# A nanobody against a hemerythrin-like, metal-binding protein

The target, a hemerythrin-like, metal-binding protein: MAFLKWSESLSVHVTEIDEQHQKLIQLINTLHDAMLEKKGKEVLGKILDELAAYTVYHFSTEEKYMEQCGYPGLAFHKKEHDTFVGKVESLIQDYQANKLGITIELMTFLKDWVSNHIQITDKKYSDTFNKNGII

The starting nanobody (both chains numbered sequentially): EVQLVESGGGVVQPGGSLRLSCAASGFTQRIVTAYWYRQAAGIERELIARIIGDRFIYYVDSVKGRFTISRDNSENTMYLQMNSLRAEDTGLYYCAARTYYSISGGREEYWGQGTLVTVSS

Folding the sequences together gives this model.
Amino acid sequence: MAFLKWSESLSVHVTEIDEQHQKLIQLINTLHDAMLEKKGKEVLGKILDELAAYTVYHFSTEEKYMEQCGYPGLAFHKKEHDTFVGKVESLIQDYQANKLGITIELMTFLKDWVSNHIQITDKKYSDTFNKNGII
Amino acid sequence: EVQLVESGGGVVQPGGSLRLSCAASGFTQRIVTAYWYRQAAGIERELIARIIGDRFIYYVDSVKGRFTISRDNSENTMYLQMNSLRAEDTGLYYCAARTYYSISGGREEYWGQGTLVTVSS
């Protein structure tokens, strides 16, 4: 059973963004499974780096579309993105310094943040994007 | 066409400094991750620095405190400032970049040709 499951309830009605959300979910599940299988530091570190890189890419896609559409919620949405990126940056730094392992508490934070952000904050842009031809 | 072109390599005495540049052109997708690799003679290419976006930075232990990776998003250029150079820093320095695209969740990696750094007394 996957740690975080995609369902149609997570759709933001934009095909490209739904694909990116599914990839983020896949990366979170890969990190979680690797943690449970007690994979070594190098393996977990590579998965964490890919998750960070894909997060940066994904947030850039959303923010680009918000700018193109003149979405009035851009400033608030970007602030949520920046706060999350700052948290992930701290965790990666501590992980690289051997101060912190990948724990179930961390995985639960990532799962809850991503699912809540998609369901609450991302869905707010759906109508605006669709009206501007971003489907 | 997509290109990465390194410059700034050369011969320098121990303790000296060099700044490497990597100019990116022809990219239609945003560069998400920039890398600097080093290859000394007889050794496999080694990742020495990486920056994801503009803030997730990694350095290999041997260069921490001496090298600084940075990028200029407006110029699509990546940099490696190398200070306090040592003889063991001699090698061919490559930049690399990774982009992402949404279809299939795929990614592409691009490599420069390398620029030679020689540290000798």

All structures and binding outcomes here are computed, not measured.

## The CDR loops on the target's helices

Trial 1. The binder's Phe56 rests on a largely hydrophobic target patch including Val56, Val85 and Ile92, and its Arg98 pairs with target Glu50. What does Phe56→Leu + Arg98→Gly do?

Result: Predicted binding is about unchanged, so the start remains the running best. Leucine reaches only target Val85 and Glu89, and the salt bridge disappears, suggesting that neither original side chain is essential.

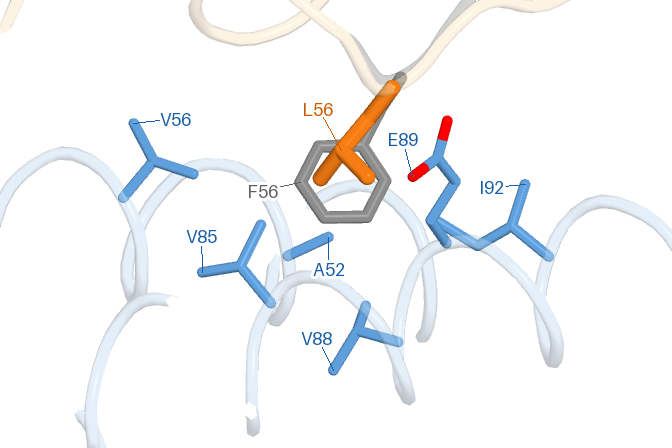
Phe56→Leu, old side chain gray and new orange, with target residues including Val85 and Ile92 in blue. The close-ups each come from a single predicted structure, whose polar contacts are dashed; the discussion ignores those that don't recur across predictions.

Trial 2. Val32 and Tyr100 both lie against target Ala53 and Tyr57, while Arg55 pairs with target Glu89. How does Val32→Trp + Arg55→Thr + Tyr100→Lys fare?

Result: It is far less likely to bind, by the model, and finds no reliable placement. Crowding at 32, a lost charge or a lost ring could each contribute.

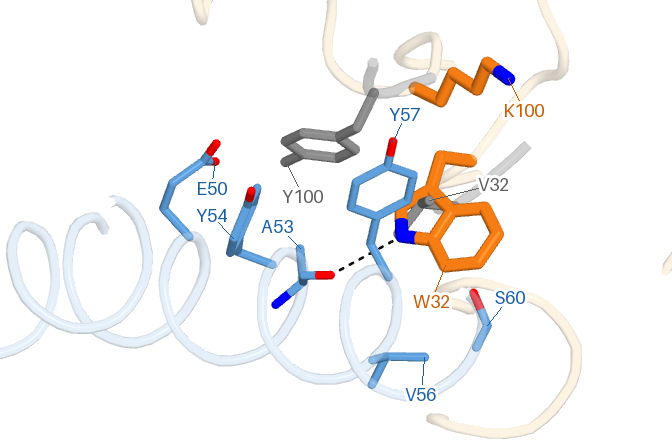
Val32→Trp + Tyr100→Lys near target Ala53 and Tyr57.

Trial 3. Tyr58 grazes target Gln96, and Tyr101 grazes target Tyr57. What follows from Tyr58→Thr + Tyr101→Leu?

Result: The variant comes out behind in the prediction. Thr58 hydrogen-bonds to target Gln96, but Arg98 and Tyr100 lose their polar links to target Glu50, which may outweigh that gain.

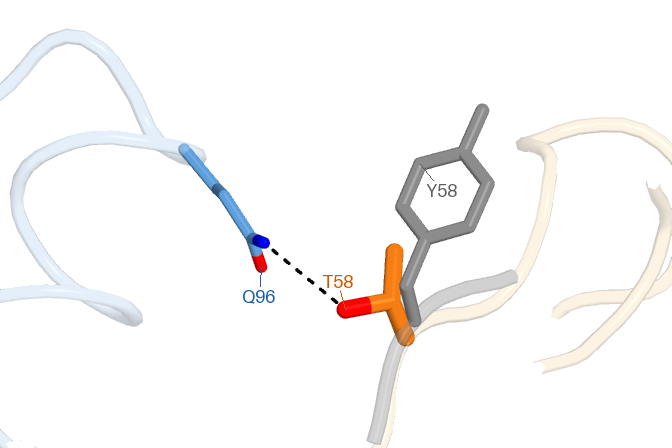
Tyr58→Thr beside target Gln96.

Trial 4. Ile52 nestles against target Asp49, Ala52, Ala53 and Val56; Tyr100 covers target Ala53, Tyr54 and Tyr57. What about Ile52→Phe + Tyr100→Asn?

Result: A much weaker binder is expected, with no dependable pose. Phenylalanine may be too bulky so near the helix, or asparagine too small and polar to replace a ring.

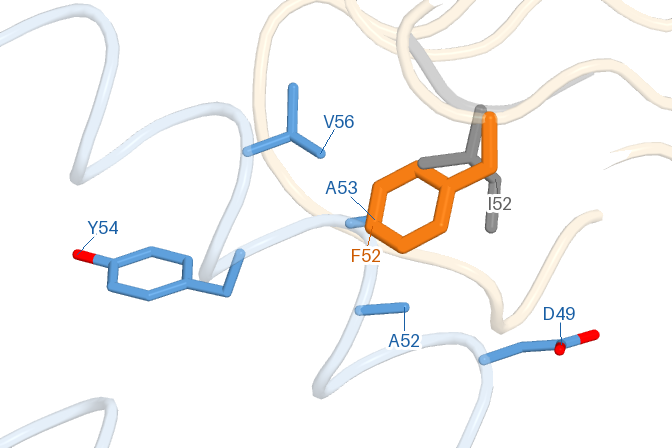
Ile52→Phe, overlaid on the earlier pose, near target Ala52 and Ala53.

Trial 5. Ile57 brushes target Gln96, Tyr100 hydrogen-bonds to target Glu50, and Ser102 to target Glu16, Gln20 and Tyr57. Where does Ile57→Gln + Tyr100→Phe + Ser102→Met land?

Result: Far behind in the prediction. Phe100 preserves the ring packing, but those hydrogen bonds vanish and Gln57 makes no lasting contact. The missing hydroxyls may matter, though neither is tested alone.

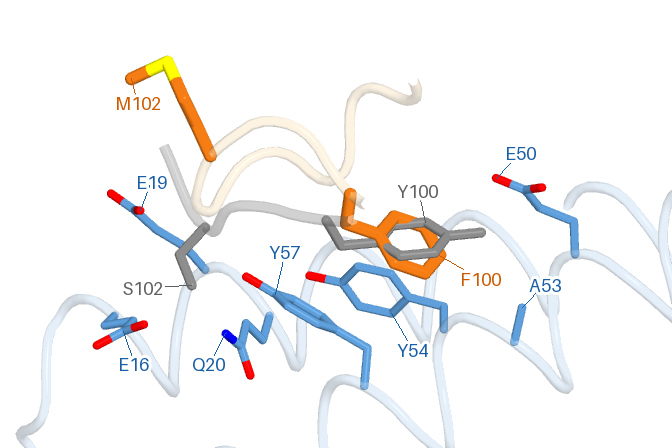
Tyr100→Phe + Ser102→Met near target Glu16, Glu50 and Tyr57.

Trial 6. Val32 and Phe56 both meet target Val56, while Ser102 bonds to target Glu16. What happens with Val32→Tyr + Phe56→Tyr + Ser102→Asp?

Result: The model finds binding far less likely and cannot place the nanobody with confidence. Aspartate might repel target Glu16, and the tyrosines might not fit.

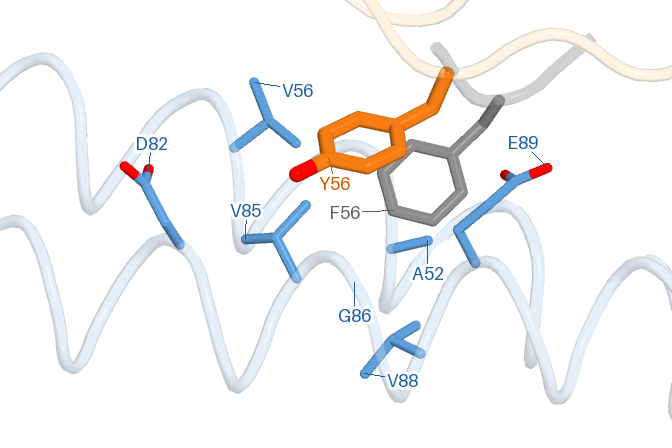
Phe56→Tyr near target Val56, Val85 and Glu89.

Trial 7. Ile52 spans target Asp49 to Val56, and Arg107 pairs with target Glu50. What does Ile52→Met + Arg107→Lys change?

Result: It is predicted to diminish binding. Lysine preserves the salt bridge, but Met52 packs against only target Ala52 and Ala53, and Arg55 trades target Glu89 for Asp82. Branched isoleucine may fill this space better.

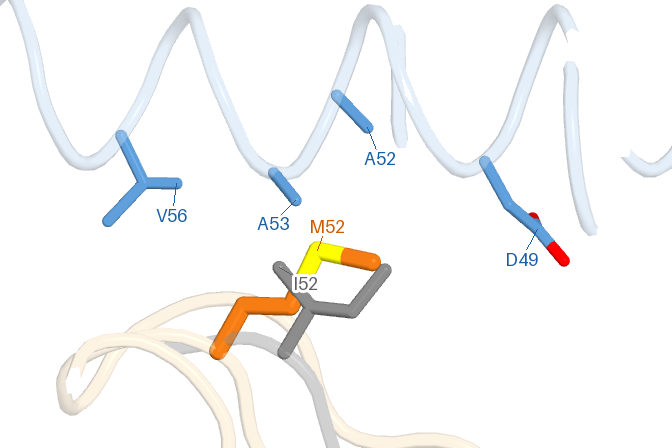
Ile52→Met against target Asp49, Ala52, Ala53 and Val56.

Trial 8. Arg30 hydrogen-bonds to target Ser60, Tyr100 lies against target Tyr54 and Tyr57, and Gly105 skims target Tyr54. How about Arg30→Tyr + Tyr100→Leu + Gly105→Arg?

Result: This is expected to be a far weaker binder than the start, still the running best. No trustworthy pose emerges to explain why; losing the ring at 100 is one possibility.

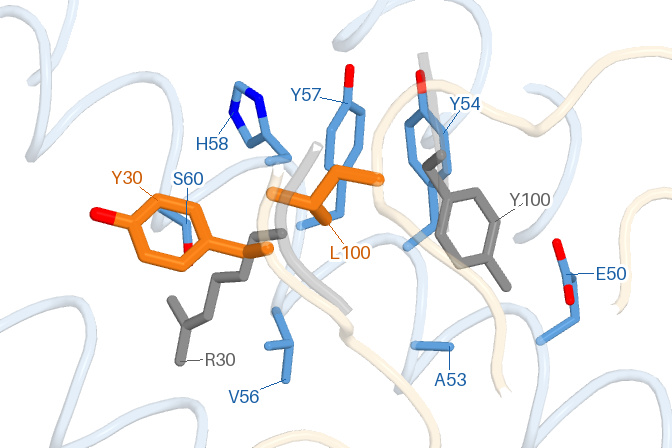
Arg30→Tyr + Tyr100→Leu, overlaid on the earlier pose, near target Tyr54, Tyr57 and Ser60.

## The rim of the site

Trial 9. Phe56 covers the target patch around Val85 and Ile92, while Ile103 just reaches target Glu19. What comes of Phe56→Ile + Ile103→Tyr?

Result: The pair is predicted to boost binding and enters the running best. Ile56 keeps only target Glu89 and Ile92, while Tyr103 settles against target Glu19 and Lys23. That added packing may be the benefit, but neither substitution is isolated.

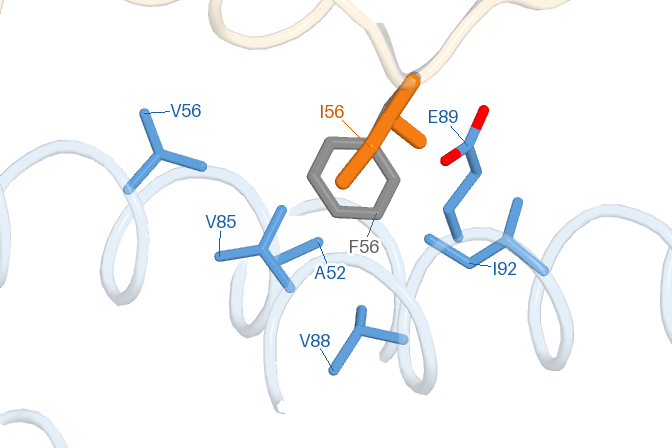
Phe56→Ile near target Val85, Glu89 and Ile92.

Trial 10. Ile57 and Tyr101 lightly touch target Gln96 and Tyr57, respectively; Tyr103 leans on target Glu19 and Lys23. Does Ile57→Leu + Tyr101→Phe + Tyr103→His matter?

Result: The prediction is roughly level, and the running best stands. The light touches persist, and His103 only grazes target Glu19, casting doubt on how much the tyrosine's packing contributes.

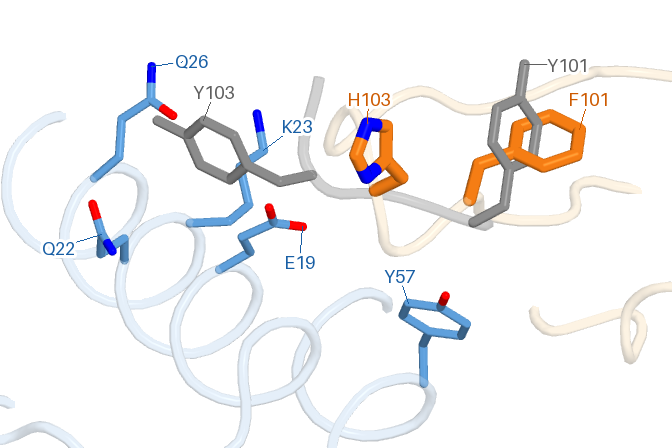
Tyr101→Phe + Tyr103→His near target Glu19, Lys23 and Tyr57.

Trial 11. Arg30 now scarcely reaches target Ser60, and Ala34 has no consistent target contact. What does Arg30→Asp + Ala34→Val bring?

Result: The variant comes out ahead in the prediction and becomes the running best. Asp30 forms a salt bridge with target Lys64, so complementary charge is a plausible reason. Val34 stays off the target but could act indirectly.

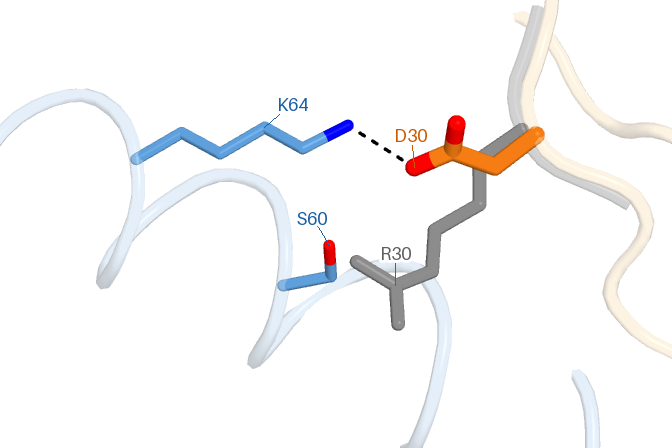
Arg30→Asp beside target Ser60 and Lys64.

## Around target Ala53 and Tyr57

Trial 12. Val32 sits against target Ala53, Val56 and Tyr57, the last of which Tyr101 brushes. How does Val32→Asn + Tyr101→Glu compare?

Result: It is far less likely to bind, by the model. Glu101 makes a backbone hydrogen bond to target Tyr57, but Asn32 hardly engages, and the salt bridges to target Lys64 and Glu89 break. Either substitution could be unsettling the wider interface.

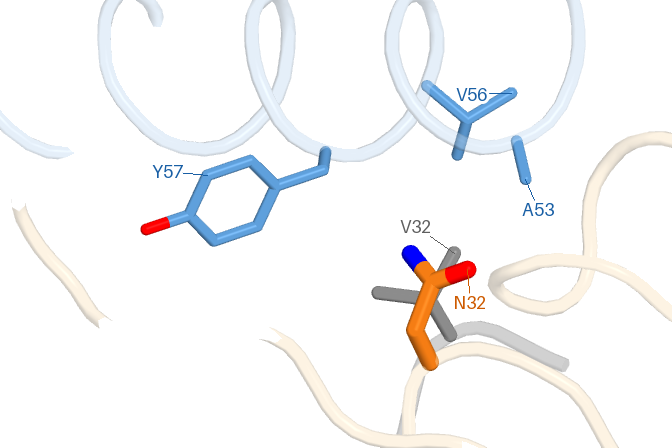
Val32→Asn beside target Ala53, Val56 and Tyr57.

Trial 13. Val32 has those same contacts, Arg98 pairs with target Glu50, and Ser102 hydrogen-bonds to target Glu16 and Tyr57. And Val32→Asn + Arg98→Met + Ser102→Pro?

Result: It is more likely to bind, by the model, and all three substitutions join the running best. Asn32 now packs against target Ala53 and hydrogen-bonds to its backbone. Met98 and Pro102 make only glancing contact, and the salt bridges to target Glu50 go. Asparagine's value apparently depends on its neighbours; proline may help by stiffening CDR3.

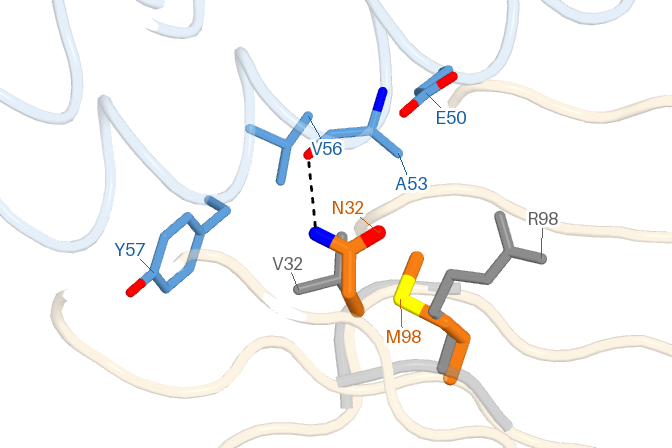
Val32→Asn + Arg98→Met near target Glu50 and Ala53.

Trial 14. Thr33 skims target Ala53, and Tyr103 now rests on target Glu16. What is the effect of Thr33→Leu + Tyr103→Val?

Result: It is predicted to diminish binding sharply. Both new residues contact the target only faintly, Asn32 loses its hold on target Ala53, and Asp30 its salt bridge. Leucine may displace CDR1, while valine offers less surface than tyrosine.

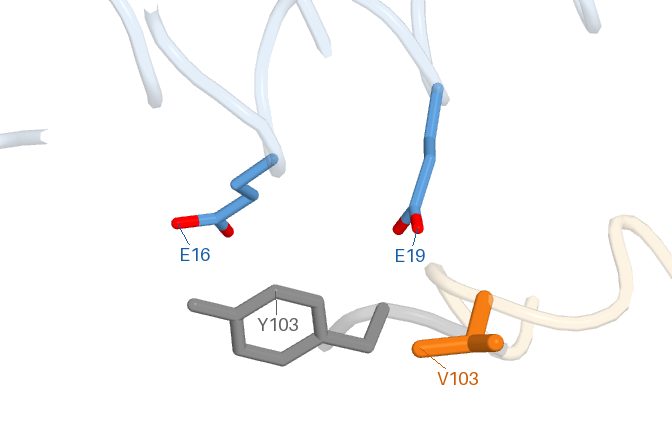
Tyr103→Val near target Glu16 and Glu19.

Trial 15. Tyr58 now leans on target Gln96; Tyr100 covers target Ala53, Tyr54 and Tyr57, hydrogen-bonding to the Tyr54 backbone. What of Tyr58→Arg + Tyr100→Glu?

Result: A much weaker binder is expected. The nanobody shifts, Arg58 adds target Ile92, Glu100 retains only target Tyr57, and Asp30 and Asn32 lose their bonds. A carboxylate probably suits this aromatic surface poorly.

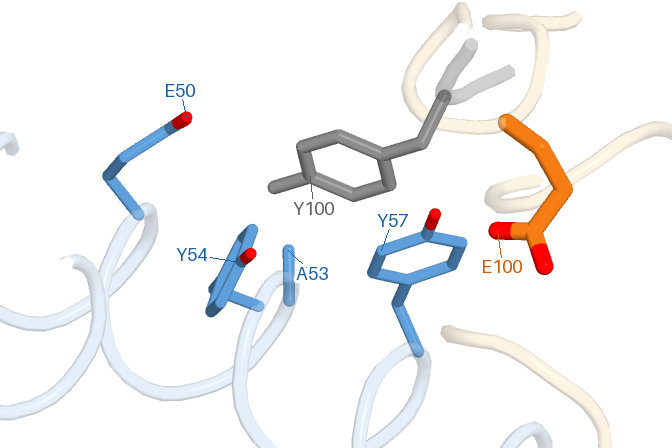
Tyr100→Glu near target Ala53, Tyr54 and Tyr57.

## From target Glu89 across to Glu50

Trial 16. Ile52 contacts target Asp49, Ala52 and Ala53, and Ile56 contacts target Glu89 and Ile92. Where does Ile52→Thr + Ile56→Pro lead?

Result: The design falls far behind in the prediction. Thr52 meets target Ala53 and Val56, while Pro56 merely brushes target Glu89 and Gln93. Reduced hydrophobic packing or a proline-distorted CDR2 could be responsible.

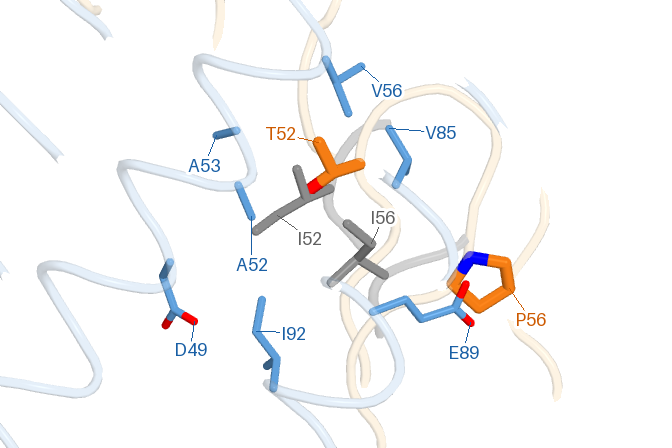
Ile52→Thr + Ile56→Pro near target Ala53, Glu89 and Ile92.

Trial 17. Arg55 lies along target Val85 and pairs with target Glu89; Tyr58 rests on target Gln96. What does Arg55→Ser + Tyr58→Phe do?

Result: Predicted binding holds about steady, and the running best is unchanged. Phe58 keeps the packing, while Ser55 loses the salt bridge. That ion pair may be worth little, as is common where water competes.

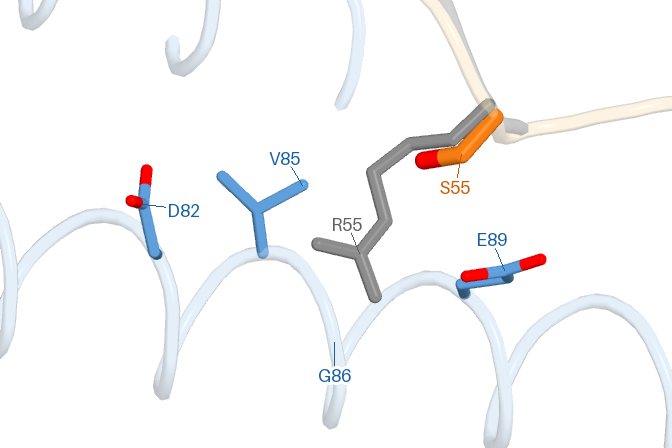
Arg55→Ser near target Val85 and Glu89.

Trial 18. Asn32 bonds to the backbone of target Ala53, and Arg107 now only grazes target Glu50. How does Asn32→Gln + Arg107→Tyr turn out?

Result: Binding is far less likely, by the model. Gln32 moves onto target Tyr57, Tyr107 lies against target Glu50, and the shifted pose loses the salt bridges to target Lys64 and Glu89. Glutamine may be too long for the backbone bond, though tyrosine could also drive the shift.

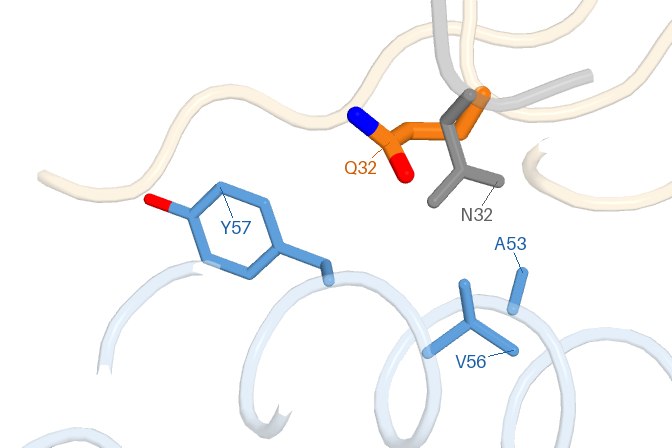
Asn32→Gln beside target Ala53, Val56 and Tyr57.

## The whole interface

The overall best comes from trial 13 and is far ahead of the start in the prediction, with a confidently modelled interface. It carries Arg30→Asp + Val32→Asn + Ala34→Val + Phe56→Ile + Arg98→Met + Ser102→Pro + Ile103→Tyr.

Its sequence: EVQLVESGGGVVQPGGSLRLSCAASGFTQDINTVYWYRQAAGIERELIARIIGDRIIYYVDSVKGRFTISRDNSENTMYLQMNSLRAEDTGLYYCAAMTYYPYSGGREEYWGQGTLVTVSS

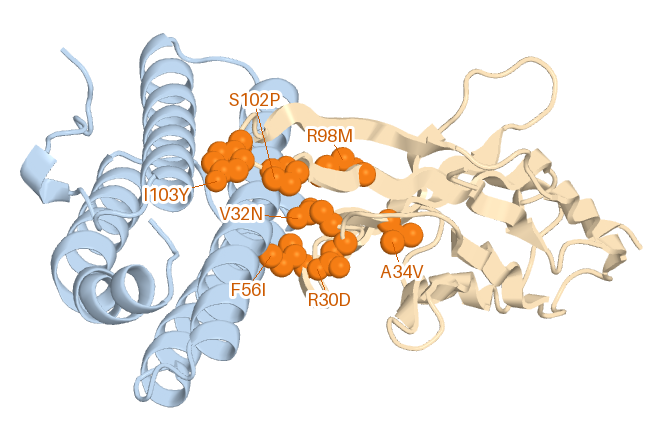
The final complex, target pale blue and binder pale orange, with substituted side chains as orange spheres.

What does this target want? Substitutions always came in groups, so each preference is an inference. At the centre, the predictions favor binder Tyr100 against target Ala53, Tyr54 and Tyr57, and branched, hydrophobic Ile52 against target Ala52 and Ala53. Every variant replacing either fell behind. They also favor a compact residue at binder position 32: valine, or asparagine when accompanied by Met98 and Pro102.

Around that centre, the favored design has acidic Asp30 facing target Lys64, hydrophobic Ile56 on target Ile92, and rings at 58 and 103. Its Arg50 pairs with target Asp49 but was never varied, while salt bridges to target Glu50 and Glu89 appear dispensable. The predictions argue against combinations that add bulk at binder positions 32 or 33, put proline at 56, or give up Ile52 or Tyr100.